# Side-chain swaps in a nanobody against an acyl-CoA thioester hydrolase

The target was an acyl-CoA thioester hydrolase from Desulfuromonadales.

Target sequence: MPQAAVEFEVRYAETDQMGVVHHANYLVWFELARTRYCAEAGLPYPEIEARGYLMIITRAEQDYRRAARYGDTIRASCRLDRISRRGLQFNYRIERGDELLTTGSTRHIWVKKDSLQPCSLPGELQEKFTDRDK

Starting nanobody, numbered sequentially along the chain: QVQLVESGGGLVQAGGSLRLSCAASRSNFPFFFMGWYRQAPGKQRELVADIYIGGSTDYADSVKGRFTIARDNAKNTAYLQMNSLKPEDTAVYYCNAGDPDNEFDSLWGQGTQVTVSS

Predicted complex (target, then binder):
Amino acid sequence: MPQAAVEFEVRYAETDQMGVVHHANYLVWFELARTRYCAEAGLPYPEIEARGYLMIITRAEQDYRRAARYGDTIRASCRLDRISRRGLQFNYRIERGDELLTTGSTRHIWVKKDSLQPCSLPGELQEKFTDRDK
Amino acid sequence: QVQLVESGGGLVQAGGSLRLSCAASRSNFPFFFMGWYRQAPGKQRELVADIYIGGSTDYADSVKGRFTIARDNAKNTAYLQMNSLKPEDTAVYYCNAGDPDNEFDSLWGQGTQVTVSS
Repeated sequence: MPQAAVEFEVRYAETDQMGVVHHANYLVWFELARTRYCAEAGLPYPEIEARGYLMIITRAEQDYRRAARYGDTIRASCRLDRISRRGLQFNYRIERGDELLTTGSTRHIWVKKDSLQPCSLPGELQEKFTDRDK
Repeated sequence: QVQLVESGGGLVQAGGSLRLSCAASRSNFPFFFMGWYRQAPGKQRELVADIYIGGSTDYADSVKGRFTIARDNAKNTAYLQMNSLKPEDTAVYYCNAGDPDNEFDSLWGQGTQVTVSS
């Protein structure tokens, strides 16, 4: 399955008084993996934006089961679940070694950068996201 | 459950016009987007036109300048005015509608046949 991943250590600023990562930071980690996915597909965020499009989150879900802690080494991974001319969905995993900590998904629509109005993405750009076997 | 009902298809000579309508069975919650796709035998379903709740539109290159999409949000209805029809416009035309967080669970109509004779 095509996917992208980033690895990093949990930073002290990401943790709360209980010594665990605040749940809002998982959305930031999803974004790291998502932007890596787009870059590896040949459409890094700056290029999408230069072509006049934005991806706007319309829904975010996460299911965290185990806490990440300061100093943990995290693998955040992202794969494309579905795409259309109107939008797309990514699925995420947050892991510490072989241990699954959190899963999640984000749904997005395409908007025009200048007007912020919803729009369709041309099919050739959609194909860059789905043709990851190369 | 909400259904989409297409109407206005039929047989027309090349150069003629048709107007398709797509009405939702529920009228008081306008969809975020409504649009038309078409499928000719042996081909993939392709976008024809989209219209969003704020009025912005998108058209396939093959229909630009000939087709116009519009919507009446109070009636939760979309219209496709098809002018200067060509035999290659022959297809089943499907209405599609949905909301931004359910784009992949959008509603489809049953389709209406458009046949353009030469």

All structures and binding outcomes were computed, and none has experimental support.

## 1. Y52L+D58L+D105Q

The first mutant altered Y52 and D58 in CDR2 and D105 in CDR3. Their contacts were unknown, since the starting nanobody had no reliable placement on the target. The swaps were predicted to make it a less potent binder. The mutant also lacked a settled position, leaving no structural explanation, and the starting sequence remained the working design.

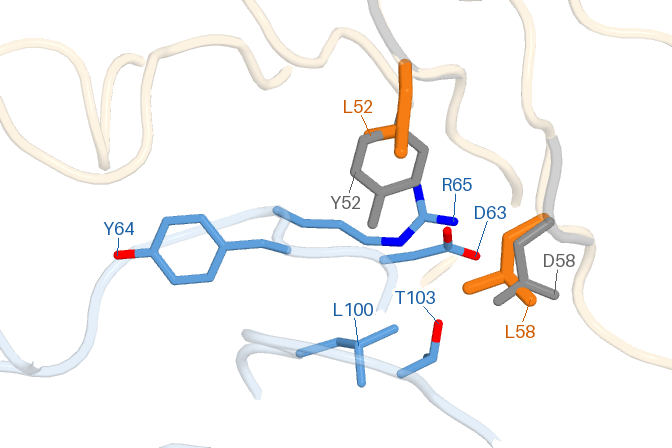
Y52L+D58L near target D63, Y64 and R65, with the old binder laid onto the new pose (old side chains gray, new ones orange, target residues blue). The close-ups each come from a single predicted structure, whose polar contacts are dashed; some don't hold up in repeat predictions, and the text doesn't count them.

## 2. P100V

This swap replaced a CDR3 proline whose contacts were likewise undefined. The predicted outcome for target engagement was an improvement, and the mutant became the working design. The nanobody now had a defined position, with V100 against T58 on a target strand. Valine may have supplied a compact nonpolar contact while freeing the loop from proline's backbone restraint.

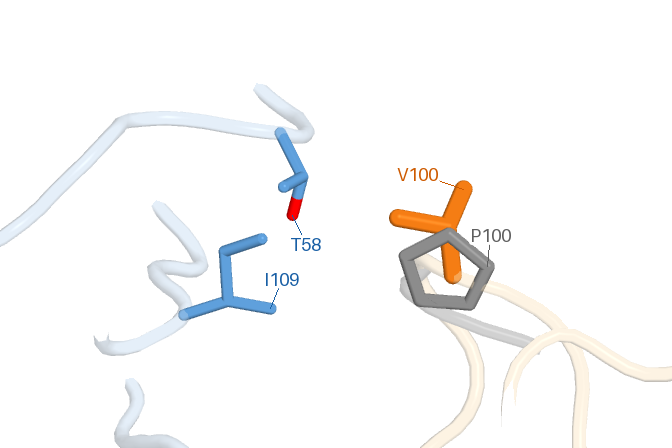
P100V with target T58 and I109.

## 3. V100S

Serine took the place of the valine resting on target T58. The target was predicted to be bound less well than by the working design, so valine stayed. The docking became uncertain again. Because serine also lacks proline's ring, freeing the backbone was apparently insufficient, and the nonpolar contact probably mattered.

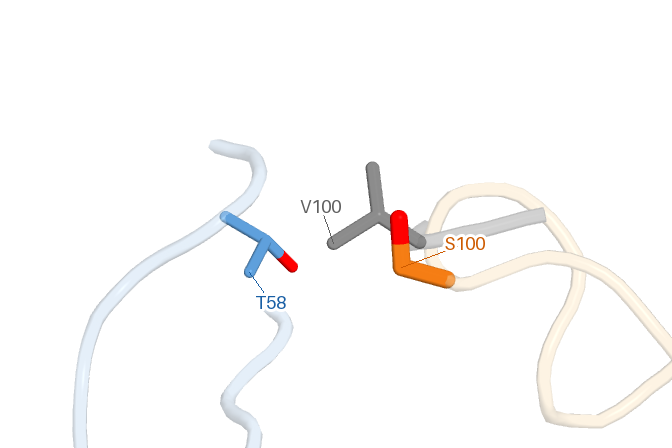
V100S with target T58.

## 4. D50Q+F104S

In CDR2, D50 formed a salt bridge with target R86, while F104 in CDR3 lay against target R82, I83, G87 and L88. With these swaps, the modelled hold on the target loosened, and the mutant was dropped. No dependable placement remained. Losing either the charge pair or the broad aromatic contact could have been responsible.

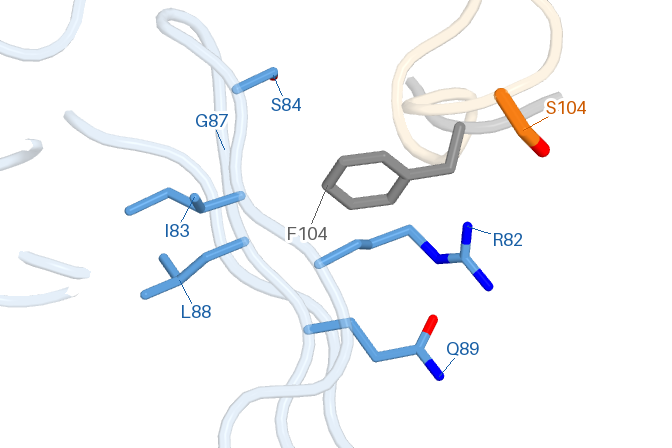
F104S with target R82, I83, G87 and L88.

## 5. F32M+F33E

Both swaps fell in CDR1, where F32 touched target I109 and P118, and F33 touched target R86. Together they rendered the binder far less potent in the prediction and were discarded. The complex was no longer well defined. Glutamate could in principle pair with arginine, but the flat rings may have fitted this surface better than flexible or charged replacements.

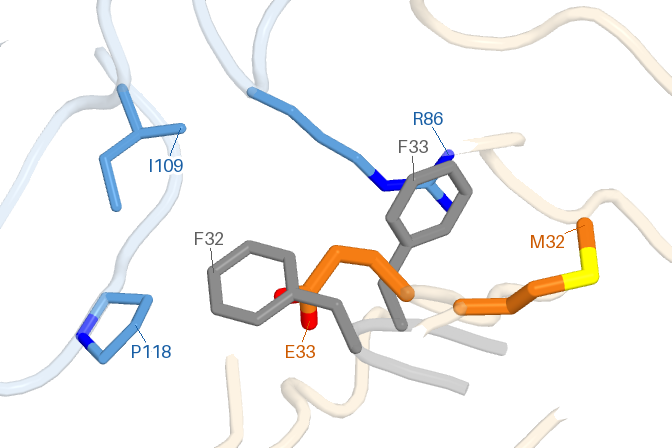
F32M+F33E with target R86, I109 and P118.

## 6. F33D+D58E

F33 lay on target R86, and D58 both formed a salt bridge with target R85 and hydrogen-bonded and packed with S120. The computed effect on engagement was a large loss, and neither swap was kept. The mutant could not be placed reliably. A second acid at position 33 suggested that charge could not replace the ring, although neither mutant tested that position alone.

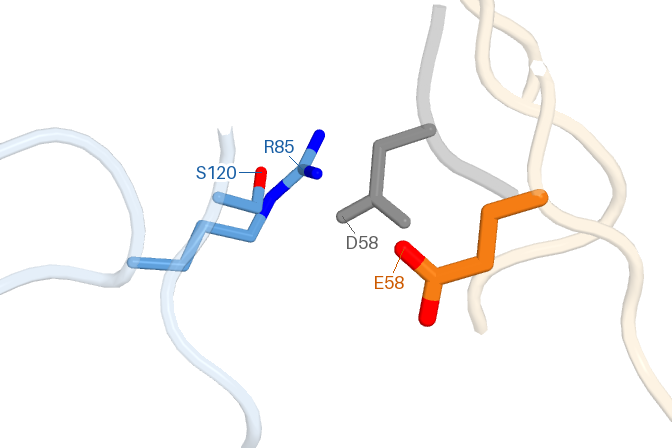
D58E with target R85 and S120.

## 7. F104M

This mutant changed only the CDR3 ring lying on target R82, I83, G87 and L88. The target was expected to be bound more weakly, so phenylalanine was retained. The binding position became uncertain. Since methionine is also hydrophobic, the site probably required the breadth and rigidity of a ring.

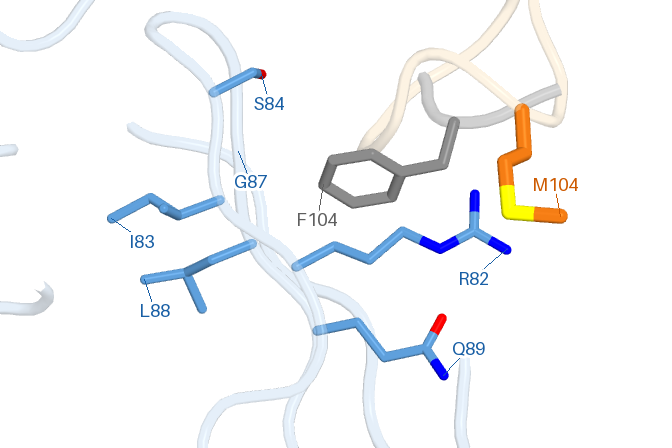
F104M laid onto the earlier design's pose, with target R82, I83, G87 and L88.

## 8. D101T+F104A

In CDR3, D101 packed and formed a salt bridge with target R59, and its backbone hydrogen-bonded to target R107. F104 covered the target patch from R82 to L88. The predicted hold loosened greatly, and the working design stood. No clear docking emerged. Alanine presumably left the patch uncovered, and removing the acid may have added to the cost.

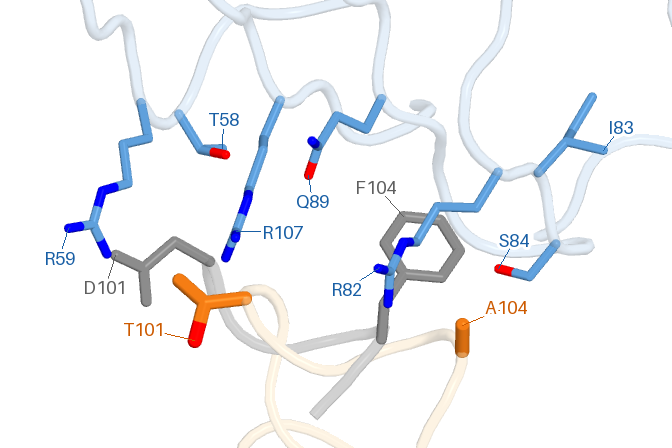
D101T+F104A with target R59, R82, I83 and R107.

## 9. D50L+Y52M+F104M

Beforehand, D50 paired with target R86 and F104 occupied its patch. Y52 rested on target P118 and C119, with hydrogen bonds to the C119 backbone and S120. The swaps made the binder much less potent in the model and were rejected. Its placement was unresolved. The loss exceeded that of F104M alone, suggesting that the CDR2 acid, the CDR2 ring or both also contributed.

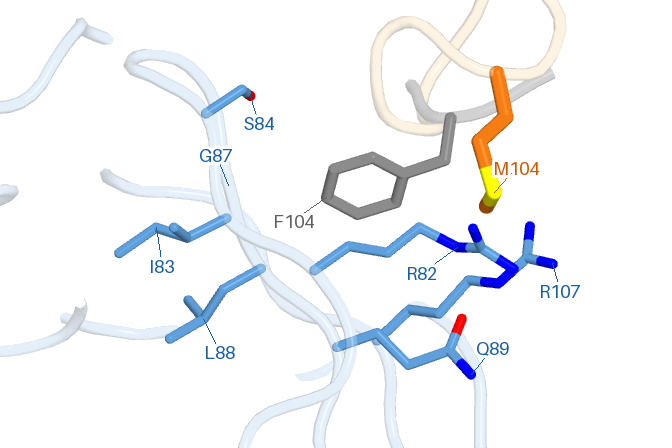
F104M with target R82, I83, G87 and L88.

## 10. Y52W+I53V

Y52 packed and hydrogen-bonded along the target's P118–S120 loop, whereas its neighbor I53 made no lasting contact. The predicted result was better engagement, and both swaps entered the working design. W52 lost the hydrogen bonds but touched target R86 as well as P118 and C119, while V53 stayed clear of the target. The larger ring may have compensated through packing, though its effect was not isolated.

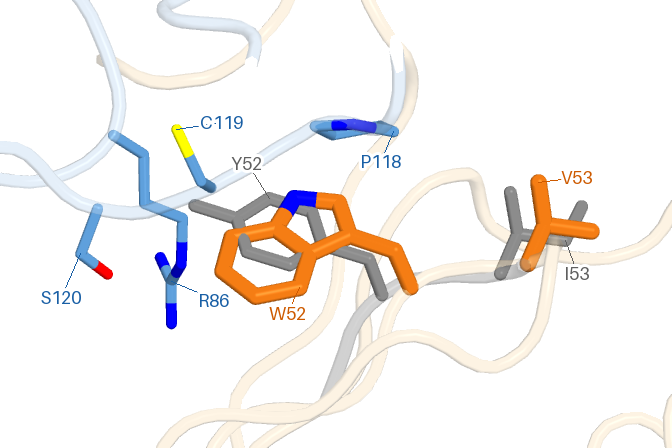
Y52W+I53V with target R86, P118, C119 and S120.

## 11. W52Y+G54N+V100I

W52 contacted target R86, P118 and C119, G54 in CDR2 had no steady partner, and V100 touched target T58. Following these swaps, the target was predicted to be bound less well, and none was adopted. Y52 touched only R86 and P118, N54 grazed target Q117 and P118, and I100 added target I109 to its T58 contact. Binder S56 lost a hydrogen bond to the P118 backbone, and binder E103 left target S84. Replacing glycine may have disturbed CDR2, but the cause could not be assigned.

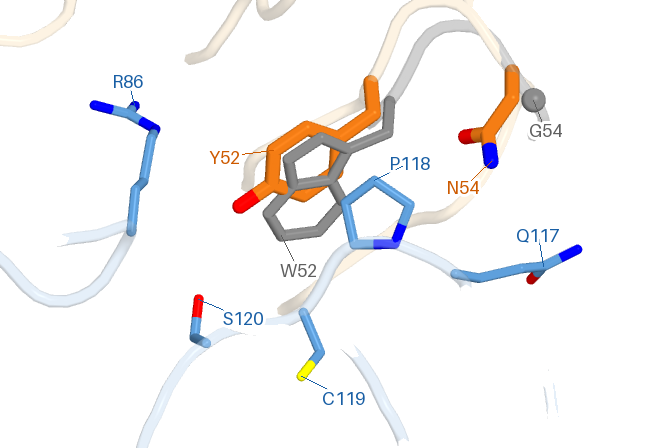
W52Y+G54N with target R86, Q117, P118 and C119.

## 12. F29E+D58E

F29 in CDR1 had no persistent target contact, while D58 engaged target R85 and S120. The modelled hold tightened, and this mutant became the working design. E29 remained out of contact. E58 gave up the salt bridge but kept the S120 contacts and added a hydrogen bond to that residue's backbone. Binder Y37 gained a hydrogen bond to R85, and binder S56 lost its bond to target P118. These exchanges did not clearly explain the gain, but tolerance of D58E here implicated F33D in mutant 6.

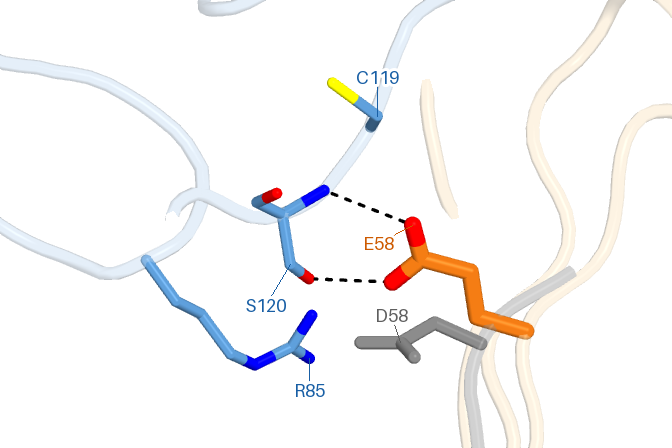
D58E with target R85, C119 and S120.

## 13. E29S+W52Y+G98A

Neither E29 nor the CDR3 residue G98 had a steady target partner, and W52 now lay on target P118 and C119. These swaps were predicted to lower binding potency and were set aside. S29 and A98 made no lasting contacts, Y52 touched target R86 and P118, and binder N96 lost a hydrogen bond to R86. As in mutant 11, tyrosine missed C119 and made no hydrogen bonds, which may have contributed.

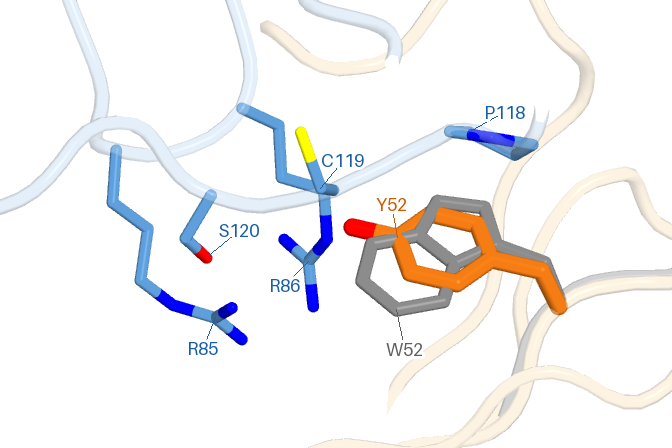
W52Y with target R86, P118 and C119.

## 14. W52R+F104N

W52 rested on target P118 and C119, and F104 on target R82, I83, S84, G87 and L88. The computed outcome was a severe loss of engagement, leaving the working design unchanged. No credible placement was found. Two aromatic contacts had been removed together, and the new arginine may also have been repelled by target R85 and R86.

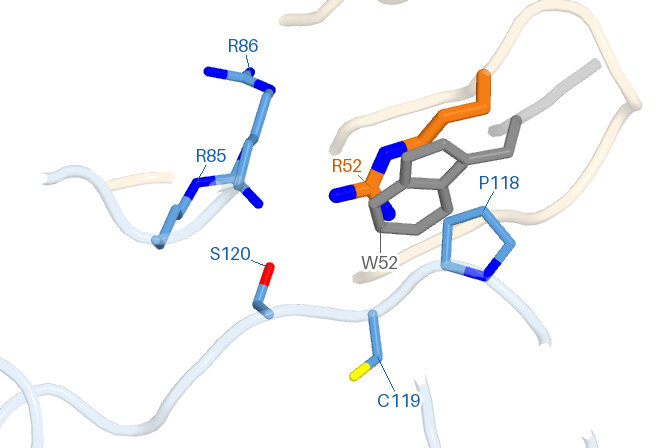
W52R with target R85, R86, P118 and C119.

## 15. W52Y+S56V+E103I

W52 lay on target P118 and C119, S56 in CDR2 only brushed target Q117 and P118, and E103 in CDR3 touched target R86. The target was expected to be bound better, and all three swaps were carried forward.

Y52 now hydrogen-bonded to target R86 and S120 and packed along P118–S120. V56 settled on target Q117 and C119, and I103 on target R86, G87 and R107. Binder F104 also reached R107, binder Y37 switched its hydrogen bond from R85 to R86, and binder E58 lost its packing on S120 and its bond to that residue's backbone. The new nonpolar side chains plausibly extended the packing, including along the hydrocarbon stems of the arginines. Tyrosine's value apparently depended on its surroundings.

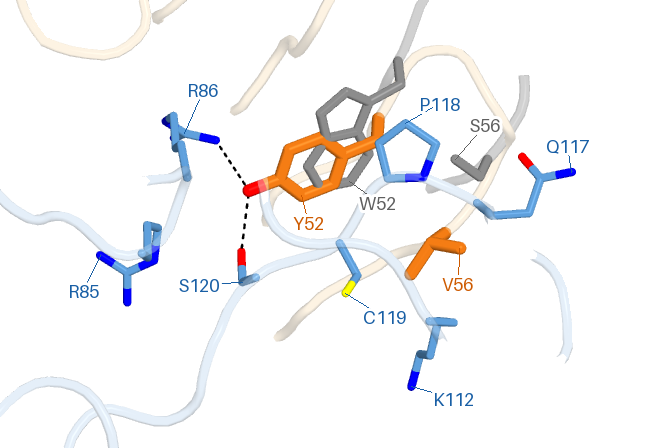
W52Y+S56V with target R86, Q117, P118, C119 and S120.

## 16. F31L+E58D+G98A

F31 in CDR1 and G98 had no steady target contacts, while E58 by now formed a salt bridge with target R85 and a hydrogen bond to S120. The predicted hold tightened, and the swaps were kept. L31 and A98 stayed out of contact, and D58 retained only the salt bridge. Binder Y52 gained packing on target R86, while binder F104 lost contact with target Q89. The contacts offered no clear explanation, though changes in loop shape were possible.

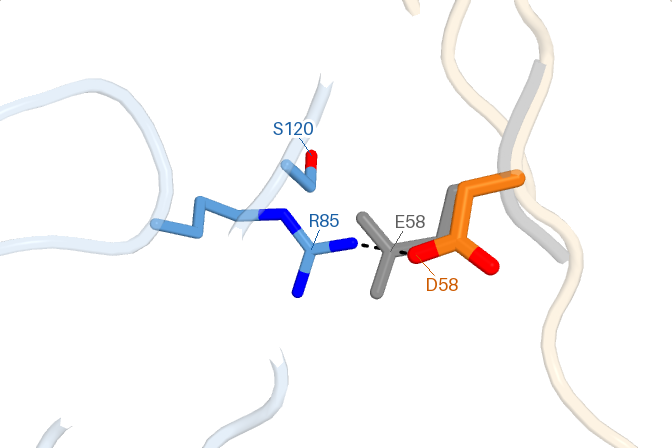
E58D with target R85 and S120.

## The final design and what the target favored

Mutant 16 was the best design overall, with a confidently modelled interface and far better predicted binding than the start. It carried F29E+F31L+I53V+S56V+G98A+P100V+E103I, positions 52 and 58 having returned to their original residues.

Final sequence: QVQLVESGGGLVQAGGSLRLSCAASRSNEPLFFMGWYRQAPGKQRELVADIYVGGVTDYADSVKGRFTIARDNAKNTAYLQMNSLKPEDTAVYYCNAADVDNIFDSLWGQGTQVTVSS

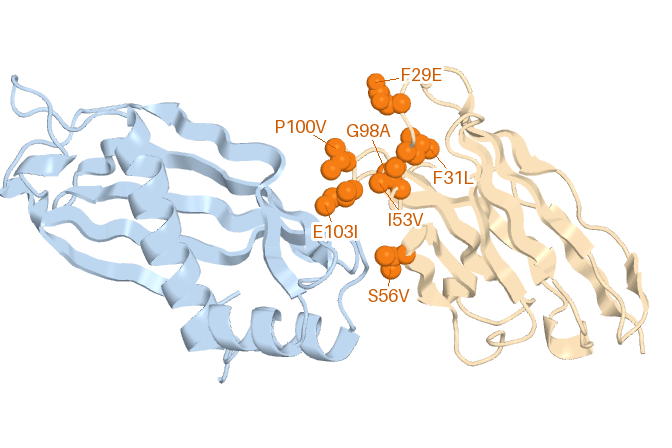
The whole final complex, with the target pale blue, the binder pale orange and side chains differing from the start as orange spheres.

The predictions favored aromatic and branched nonpolar side chains around the target's arginine-rich surface, with acids at selected positions. The firmest evidence came from single swaps in CDR3. Binder position 100 favored valine against target T58, and position 104 favored phenylalanine over target R82–S84, G87, L88 and R107. Beside them, binder I103 covered R86, G87 and R107, and the backbone of binder D101 hydrogen-bonded to R107.

Support for the other positions came from combined swaps and modelled contacts. In CDR1, the favored designs kept F32 on target I109 and P118, and F33 on target R86. In CDR2, they kept D50 for target R85 and R86, either acid at 58 near R85, and tyrosine or tryptophan at 52 against the P118–S120 loop. Binder V56 and the G54 backbone engaged that loop around target Q117.

The predictions disfavored proline or serine at binder position 100 and every tested replacement of F104. Less conclusively, they disfavored acids at 33, removal of the charge at 50 and non-aromatic residues at 52, so nearby target arginines appeared a poor reason to trade a ring for a charge.